# Fitting a helical minibinder to a DUF2125 protein

Methionine is the signature residue of this site on the DUF2125 domain-containing protein from Paracoccus methylarcula. Its flexible, nonpolar side chain recurs along a helical stretch, beside strands rich in hydrophobic residues and a loop carrying glutamines.

Target sequence: MPASPEMPFEPQSVKINVITLKAVGVDANVTGDLTIPQDAQQPVGIVEGDFTGINALLDKLVSMGLVPQDQLMGARMMLAMFAKPVEGNPDQLQTKLEFKEDGSIFANGQQVQ

Starting binder, 79 residues: MSEEEYEEILRELDRLMEEAVKSGSDEAYRRLFDRMSEVMAEVFKEGPGGDEELYMAFLRKFGIPMIYAFIYYIAKLQQ

The predicted pose of the binder on its target:
């Protein structure tokens, strides 16, 4: 890329002040502060999420026959890649996503891209 | 699934993402989210088969467009 990527310009910013979702037994709170540089195709910054009840919802869906038991393992594996349980609160998950300027992405300190 | 099948899914999701972001329409985002849900159900049902490393690599790669879809959709709702 040429030339003047660091020119003074109006950065496009995306603020996720607080997104609260309370549905189907799940409480989700998401905040974030992201900037999309003029010459980049992806955001840079941090998103933080706090989720209560996701694992309980998965268990309920399986017990109701809406989700096969064998699909539950895949869902839990994916959740573990991007979120971690809060100590002392086994049904509470937290994520901190860091979108770095070099295009790398970290979830709770572990690189996922 | 094979690596080629996983890659085709990711390319399809990229196309749906581009359409959703470009148009900004709720309908385009719904198509994207519906397809992501369908893919998730298929992949989780099938499991790793004989190649756990490939499966885990796909789950990680699939998570990225899912995260972007939510970020862009939330940004759209705040406009």
């Amino acid at each position: 890329m040429p030339a003047s990527p660091e020119m003074p310009f109006e950065p496009q910013s995306v603020k996720i002040n607080v997104i609260t979702l309370k549905a189907v037994g799940v409480d989700a709170n998401v905040t974030g502060d992201l900037t999309i540089p003029q010459d980049a195709q992806q955001p840079v910054g941090i998103v933080e999420g706090d989720f209560t009840g996701i694992n309980a919802l998965l268990d309920k869906l399986v017990s109701m026959g809406l989700v096969p038991q064998d699909q539950l393992m895949g869902a839990r594996m994916m959740l573990a890649m991007f979120a971690k349980p809060v100590e002392g609160n086994p049904d509470q998950l937290q994520t901190k996503l860091e979108f770095k300027e070099d295009g790398s992405i970290f979830a709770n300190g572990q690189q996922v891209q | 699934m094979s690596e080629e099948e996983y890659e085709e899914i990711l390319r399809e999701l990229d196309r749906l993402m581009e359409e959703a972001v470009k148009s900004g329409s709720d309908e385009a985002y719904r198509r994207l989210f519906d397809r992501m849900s369908e893919v998730m159900a298929e992949v989780f049902k099938e499991g790793p088969g004989g190649d756990e490393e490939l499966y885990m690599a796909f789950l990680r790669k699939f998570g990225i467009p899912m995260i972007y879809a939510f970020i862009y959709y939330i940004a759209k709702l705040q406009q």

Every structure and binding outcome here is a computed prediction, with no measurement behind it. Each design changes the binder and is compared with the parent sequence, the best so far. Residues belong to the binder unless marked as the target's.

## p.Phe44Leu, p.Met66Ala and p.Gln78Leu

Problem: What follows from shrinking Phe44 in helix 2 and Met66 in helix 3 while making Gln78 nonpolar?

Solution: Predicted affinity falls sharply, and the binder cannot be placed reliably. In the parent, Phe44 and Met66 both meet target Met78, while Gln78 hydrogen-bonds to the backbone of target Lys15. Disturbing any of these could be responsible.

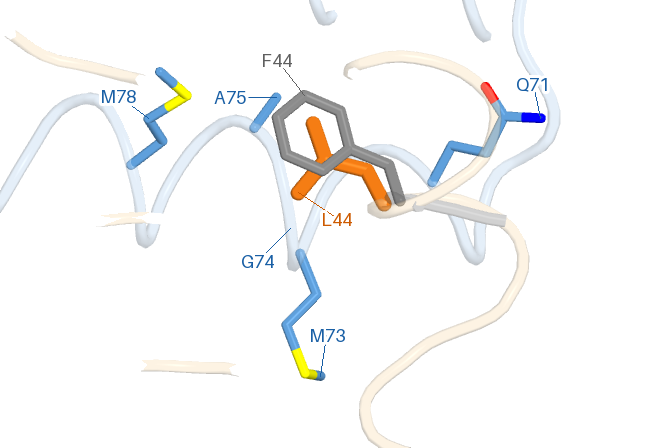
Overlaid on the parent's pose, p.Phe44Leu appears near target Gln71, Gly74, Ala75 and Met78, with the old side chain gray, the new orange and the target blue. In every panel, a dashed line is a polar contact in that particular model; the description keeps to bonds found in a majority of the models.

## p.Met66Gln

Problem: Can a polar side chain of similar length replace Met66?

Solution: This design comes out far behind in the prediction, with no dependable binding arrangement. Met66 rests against target Met78, and an amide may be a poor partner for it in this parent.

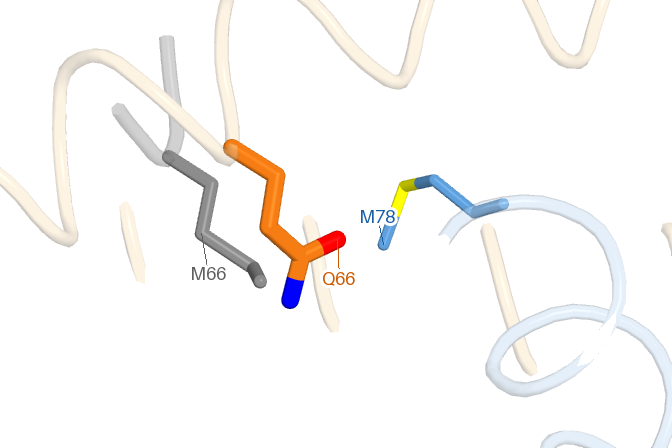
The change p.Met66Gln is shown beside target Met78.

## p.Tyr68Lys

Problem: What if a ring in helix 3 becomes a flexible, charged chain?

Solution: Predicted affinity rises, and the change is kept. Lysine preserves tyrosine's hydrogen bond and packing with target Gln42 but gives up target Pro43, Phe99 and Ile105. Tyr55 and Ile67 also lose some packing. Lysine may suit the polar loop, though the contacts alone do not explain the gain.

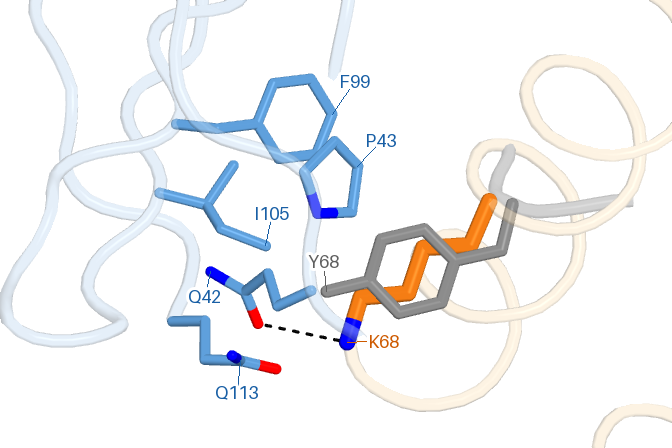
Target Gln42, Pro43, Phe99 and Ile105 surround p.Tyr68Lys.

## p.Tyr55Phe, p.Arg60Met and p.Ala75Asp

Problem: How does helix 3 fare with two less polar residues and a new acid?

Solution: It falls far behind in the prediction. Phe55 settles against target Met77, Met60 adds target Met81, and Asp75 reaches target Ile36 while keeping alanine's contact with target Val14. Placing a charge against those nonpolar strand residues may outweigh the added packing, but that change is not tested alone.

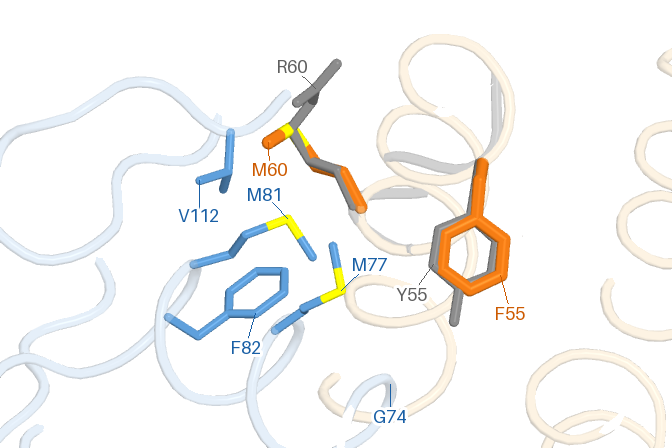
The changes p.Arg60Met and p.Tyr55Phe appear with target Met77, Met81 and Val112.

## p.Ala41Pro

Problem: What does proline do within helix 2?

Solution: Predicted affinity drops steeply, leaving the binder's placement uncertain. Ala41 only grazes target Gln71, so the likelier cause is a distorted helix, since proline lacks the backbone NH needed for helical hydrogen bonding.

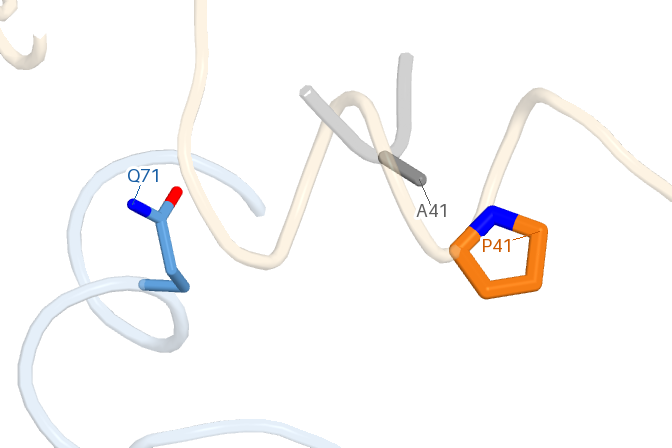
Target Gln71 is drawn beside p.Ala41Pro.

## p.Tyr29Phe

Problem: Does the hydroxyl of Tyr29, in helix 2, matter?

Solution: Predicted affinity is about level, and the parent stays. Neither ring makes lasting contact with the target, so the hydroxyl appears dispensable.

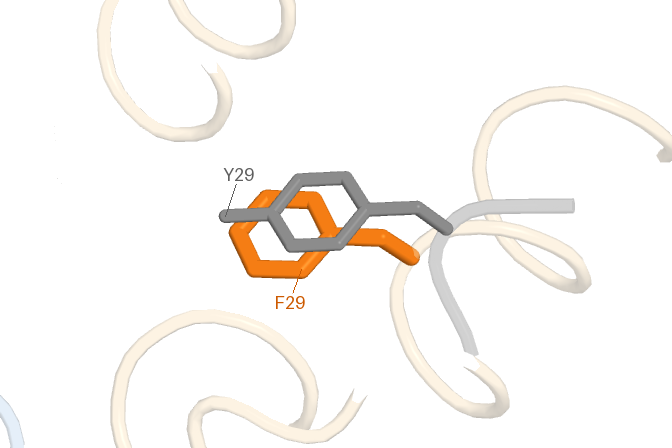
The change p.Tyr29Phe has no target residue near enough to draw.

## p.Ile71Tyr

Problem: How does an aromatic ring compare with isoleucine at position 71 of helix 3?

Solution: Tyrosine comes out far behind in the prediction, without a convincing complex. Ile71 nestles among target Leu34, Pro43 and Phe99, a nonpolar pocket that probably cannot accommodate a bulky ring with a polar tip.

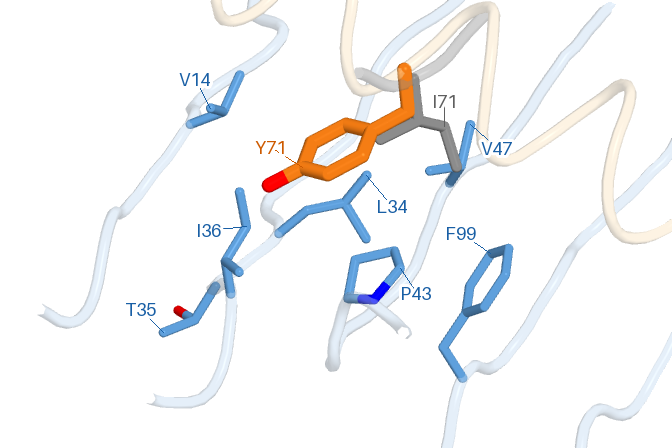
Target Leu34, Pro43, Val47 and Phe99 frame p.Ile71Tyr.

## p.Tyr72Glu

Problem: What happens when the neighboring tyrosine becomes an acid?

Solution: Predicted affinity falls heavily, and no trustworthy pose emerges. Tyr72 lies against target Ile36 and Pro43 and hydrogen-bonds to the backbone of target Gln41. A charged carboxylate is probably a poor substitute for the ring's nonpolar face.

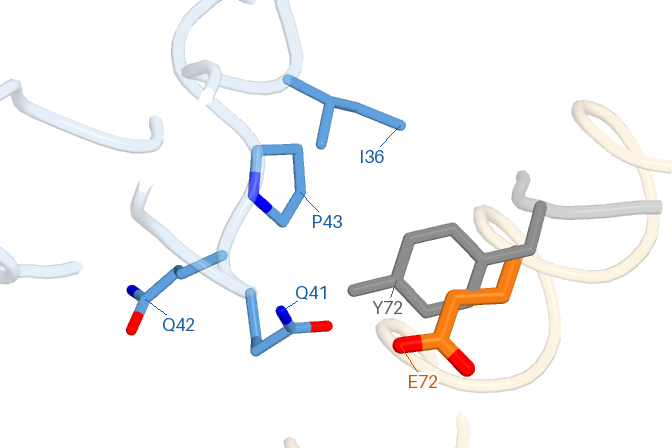
The change p.Tyr72Glu appears with target Ile36, Gln41 and Pro43.

## p.Tyr72Phe

Problem: And if that tyrosine loses only its hydroxyl?

Solution: The design comes out ahead in the prediction and becomes the parent sequence. Phe72 keeps target Ile36 and Pro43 and trades the hydrogen bond for packing against target Gln41. Together with the glutamate result, this suggests that the ring is what counts.

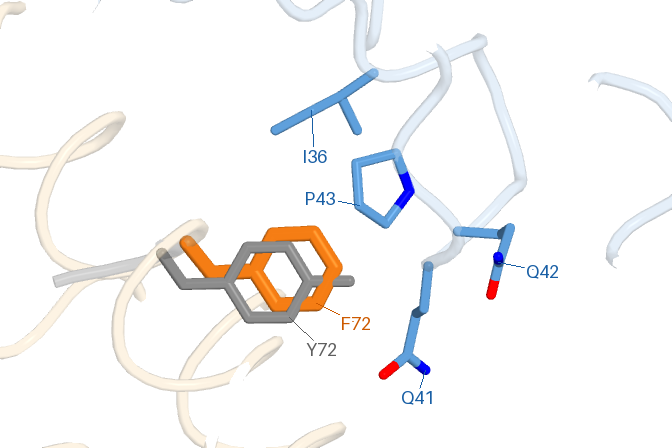
Target Ile36, Gln41 and Pro43 are shown around p.Tyr72Phe.

## p.Met17Lys

Problem: What does a positive charge do at position 17 of helix 1?

Solution: Predicted affinity falls a long way. Met17 only brushes target Gln41, lysine has no stable target partner, and Lys68 loses target Pro43. These small shifts hardly explain so large a loss.

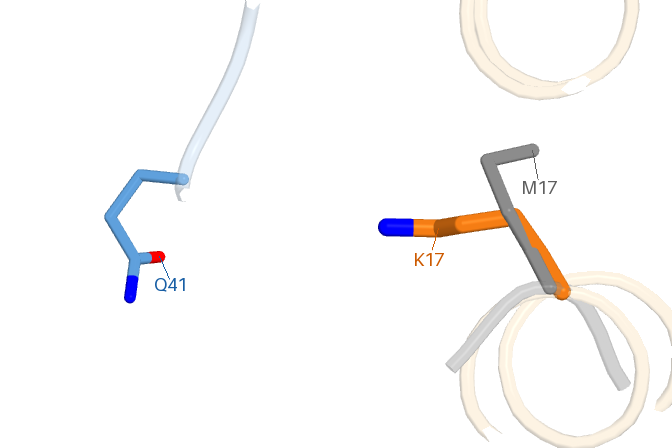
The change p.Met17Lys is drawn with target Gln41.

## p.Ile71Asn

Problem: Can a compact amide stand in for Ile71?

Solution: The prediction puts it far behind, with no reliable docking. Asparagine is unlikely to crowd target Leu34, Pro43 and Phe99, so polarity and lost hydrophobic contact are the likelier costs.

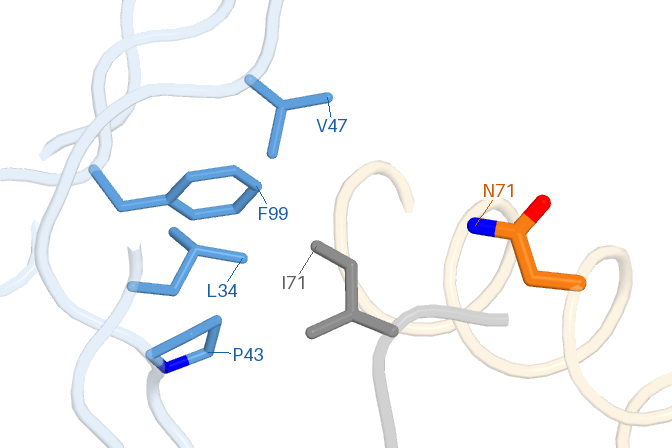
Laid onto the parent's pose, p.Ile71Asn appears among target Leu34, Pro43 and Phe99.

## p.Arg60Glu, p.Met66Tyr and p.Ile71Val

Problem: What comes of reversing a charge, adding a ring and trimming isoleucine along helix 3?

Solution: Predicted affinity falls greatly. Val71 no longer reaches target Phe99, although Ile67 now does, and Tyr66 loses methionine's contact with target Met78. Glu60 keeps target Val112 and adds target Met81. A looser pocket or an acid beside methionine could contribute, but their effects cannot be separated.

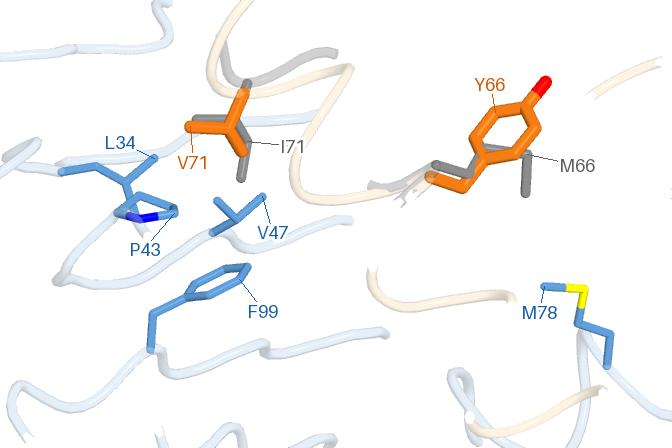
The changes p.Ile71Val and p.Met66Tyr appear with target Leu34, Pro43, Met78 and Phe99.

## p.Leu59Phe

Problem: How does a larger hydrophobic residue fare at position 59 of helix 3?

Solution: It lands far behind in the prediction. Leucine touches target Met81, whereas phenylalanine turns to target Met78. Met66 loses that same partner and Lys45 loses target Gln71, suggesting that the ring disrupts the surrounding fit.

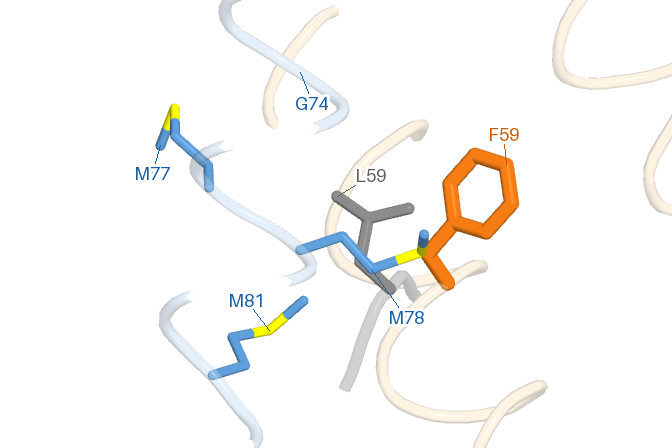
Target Met77, Met78 and Met81 lie around p.Leu59Phe.

## p.Glu52Gln, p.Tyr55Gln and p.Ile64Val

Problem: What do two glutamines and a shorter branched residue do to helix 3?

Solution: Predicted affinity drops sharply. Positions 52 and 55 lose their faint contact with target Met77, and position 64 exchanges target Phe82 for target Ile105. Phe44 and Lys45 also lose contacts, so the binder may sit less snugly on the target's helical face.

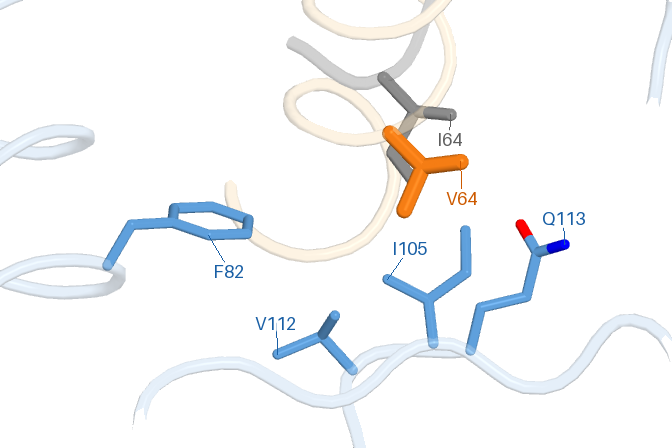
The change p.Ile64Val is shown with target Phe82, Ile105 and Gln113.

## p.Phe44Glu, p.Lys45Met and p.Met66Phe

Problem: What if position 44 gains a charge, 45 loses one and 66 becomes aromatic?

Solution: This design trails far behind in the prediction. Glu44 leaves phenylalanine's place on target Gln71, Gly74 and Ala75 for target Met73 and Met77. Met45 loses target Gln71, while Phe66 retains target Met78. Losing the ring at 44 is a plausible cause, though not an isolated one.

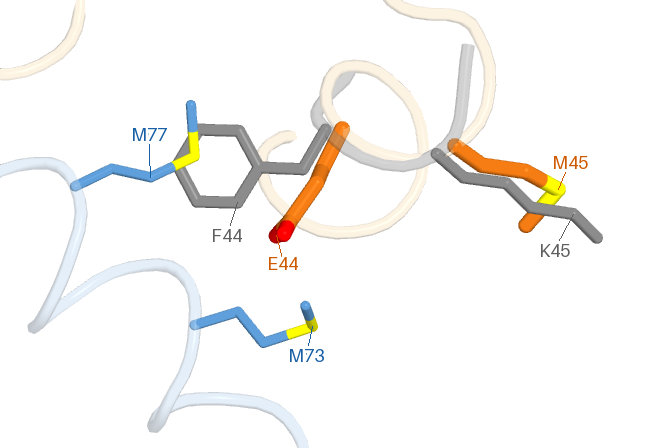
With the parent laid onto the new pose, p.Phe44Glu and p.Lys45Met appear near target Met73 and Met77.

## p.Met17Lys, p.Pro65Arg and p.Met66Gln

Problem: How do lysine at 17 and glutamine at 66 behave alongside arginine in place of a helix 3 proline?

Solution: Predicted affinity rises, and all three changes enter the parent sequence. Lys17, like methionine before it, skims target Gln41. Gln66 keeps only a light touch on target Met78, and neither residue at 65 holds the target. Elsewhere, Ile64 gains target Val112, and Lys68 shifts its packing from target Pro43 to target Gln42.

Both p.Met17Lys and p.Met66Gln fare badly alone, the latter in an earlier parent. Removing proline may let helix 3 settle better, but no design isolates that change, so the credit belongs to the combination.

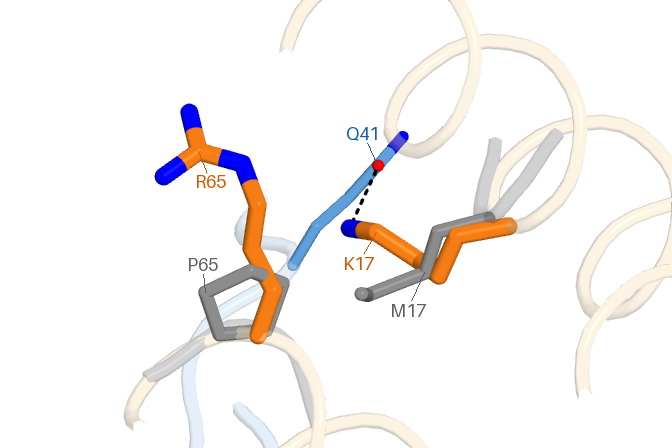
The changes p.Met17Lys and p.Pro65Arg are drawn with target Gln41.

## p.Lys17Arg

Problem: Does the kind of positive side chain at position 17 matter?

Solution: Predicted affinity is essentially unchanged, so lysine stays. Arginine turns a glancing contact with target Gln41 into a hydrogen bond, and Glu18 and Phe72 add packing on that target loop. Competition from water may make such a bond worth little.

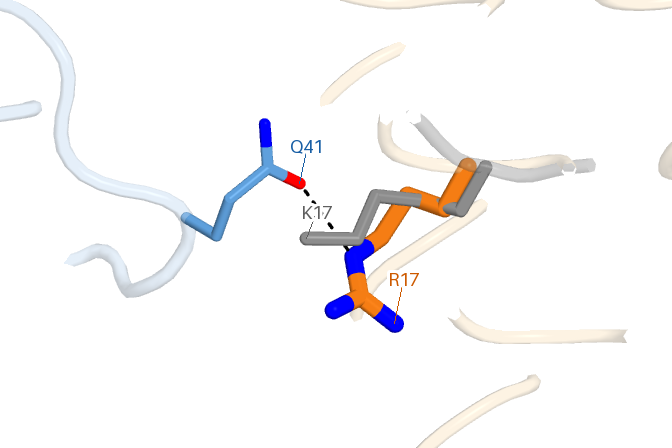
Target Gln41 is shown beside p.Lys17Arg.

## The resulting binder

The best design carries p.Met17Lys, p.Pro65Arg, p.Met66Gln, p.Tyr68Lys and p.Tyr72Phe. It comes out far ahead of the start in the prediction, with a confidently modelled interface.

Final sequence: MSEEEYEEILRELDRLKEEAVKSGSDEAYRRLFDRMSEVMAEVFKEGPGGDEELYMAFLRKFGIRQIKAFIFYIAKLQQ

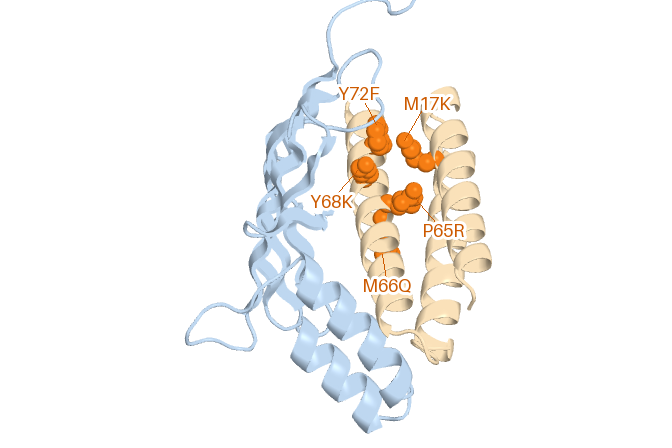
The whole complex shows the target in pale blue, the binder in pale orange and side chains that differ from the start as orange spheres.

## What does this target want?

The predictions favor closely fitted nonpolar side chains, mostly on helix 3. Position 71 prefers isoleucine against target Leu34, Pro43 and Phe99, position 72 a plain aromatic ring against target Ile36 and Pro43, and position 59 leucine against target Met81. Phe44, Met56 and Phe62 cover the target's methionine-rich stretch, Ile64 and Ile67 meet target Phe82, and Ile74 meets target Ile16 and Ile19, though none of these is tested singly.

Polar partners complete the modelled interface. Lysine is favored over tyrosine at 68, beside target Gln42. Glu18 hydrogen-bonds to target Gln41, while Arg60 and Gln78 bond to the target's backbone.

The predictions disfavor aromatic bulk at 59 or 71, an amide at 71, an acid at 72 and proline at 41. They favor Lys17 and Gln66 only in the combination with Arg65, so those three are best carried together.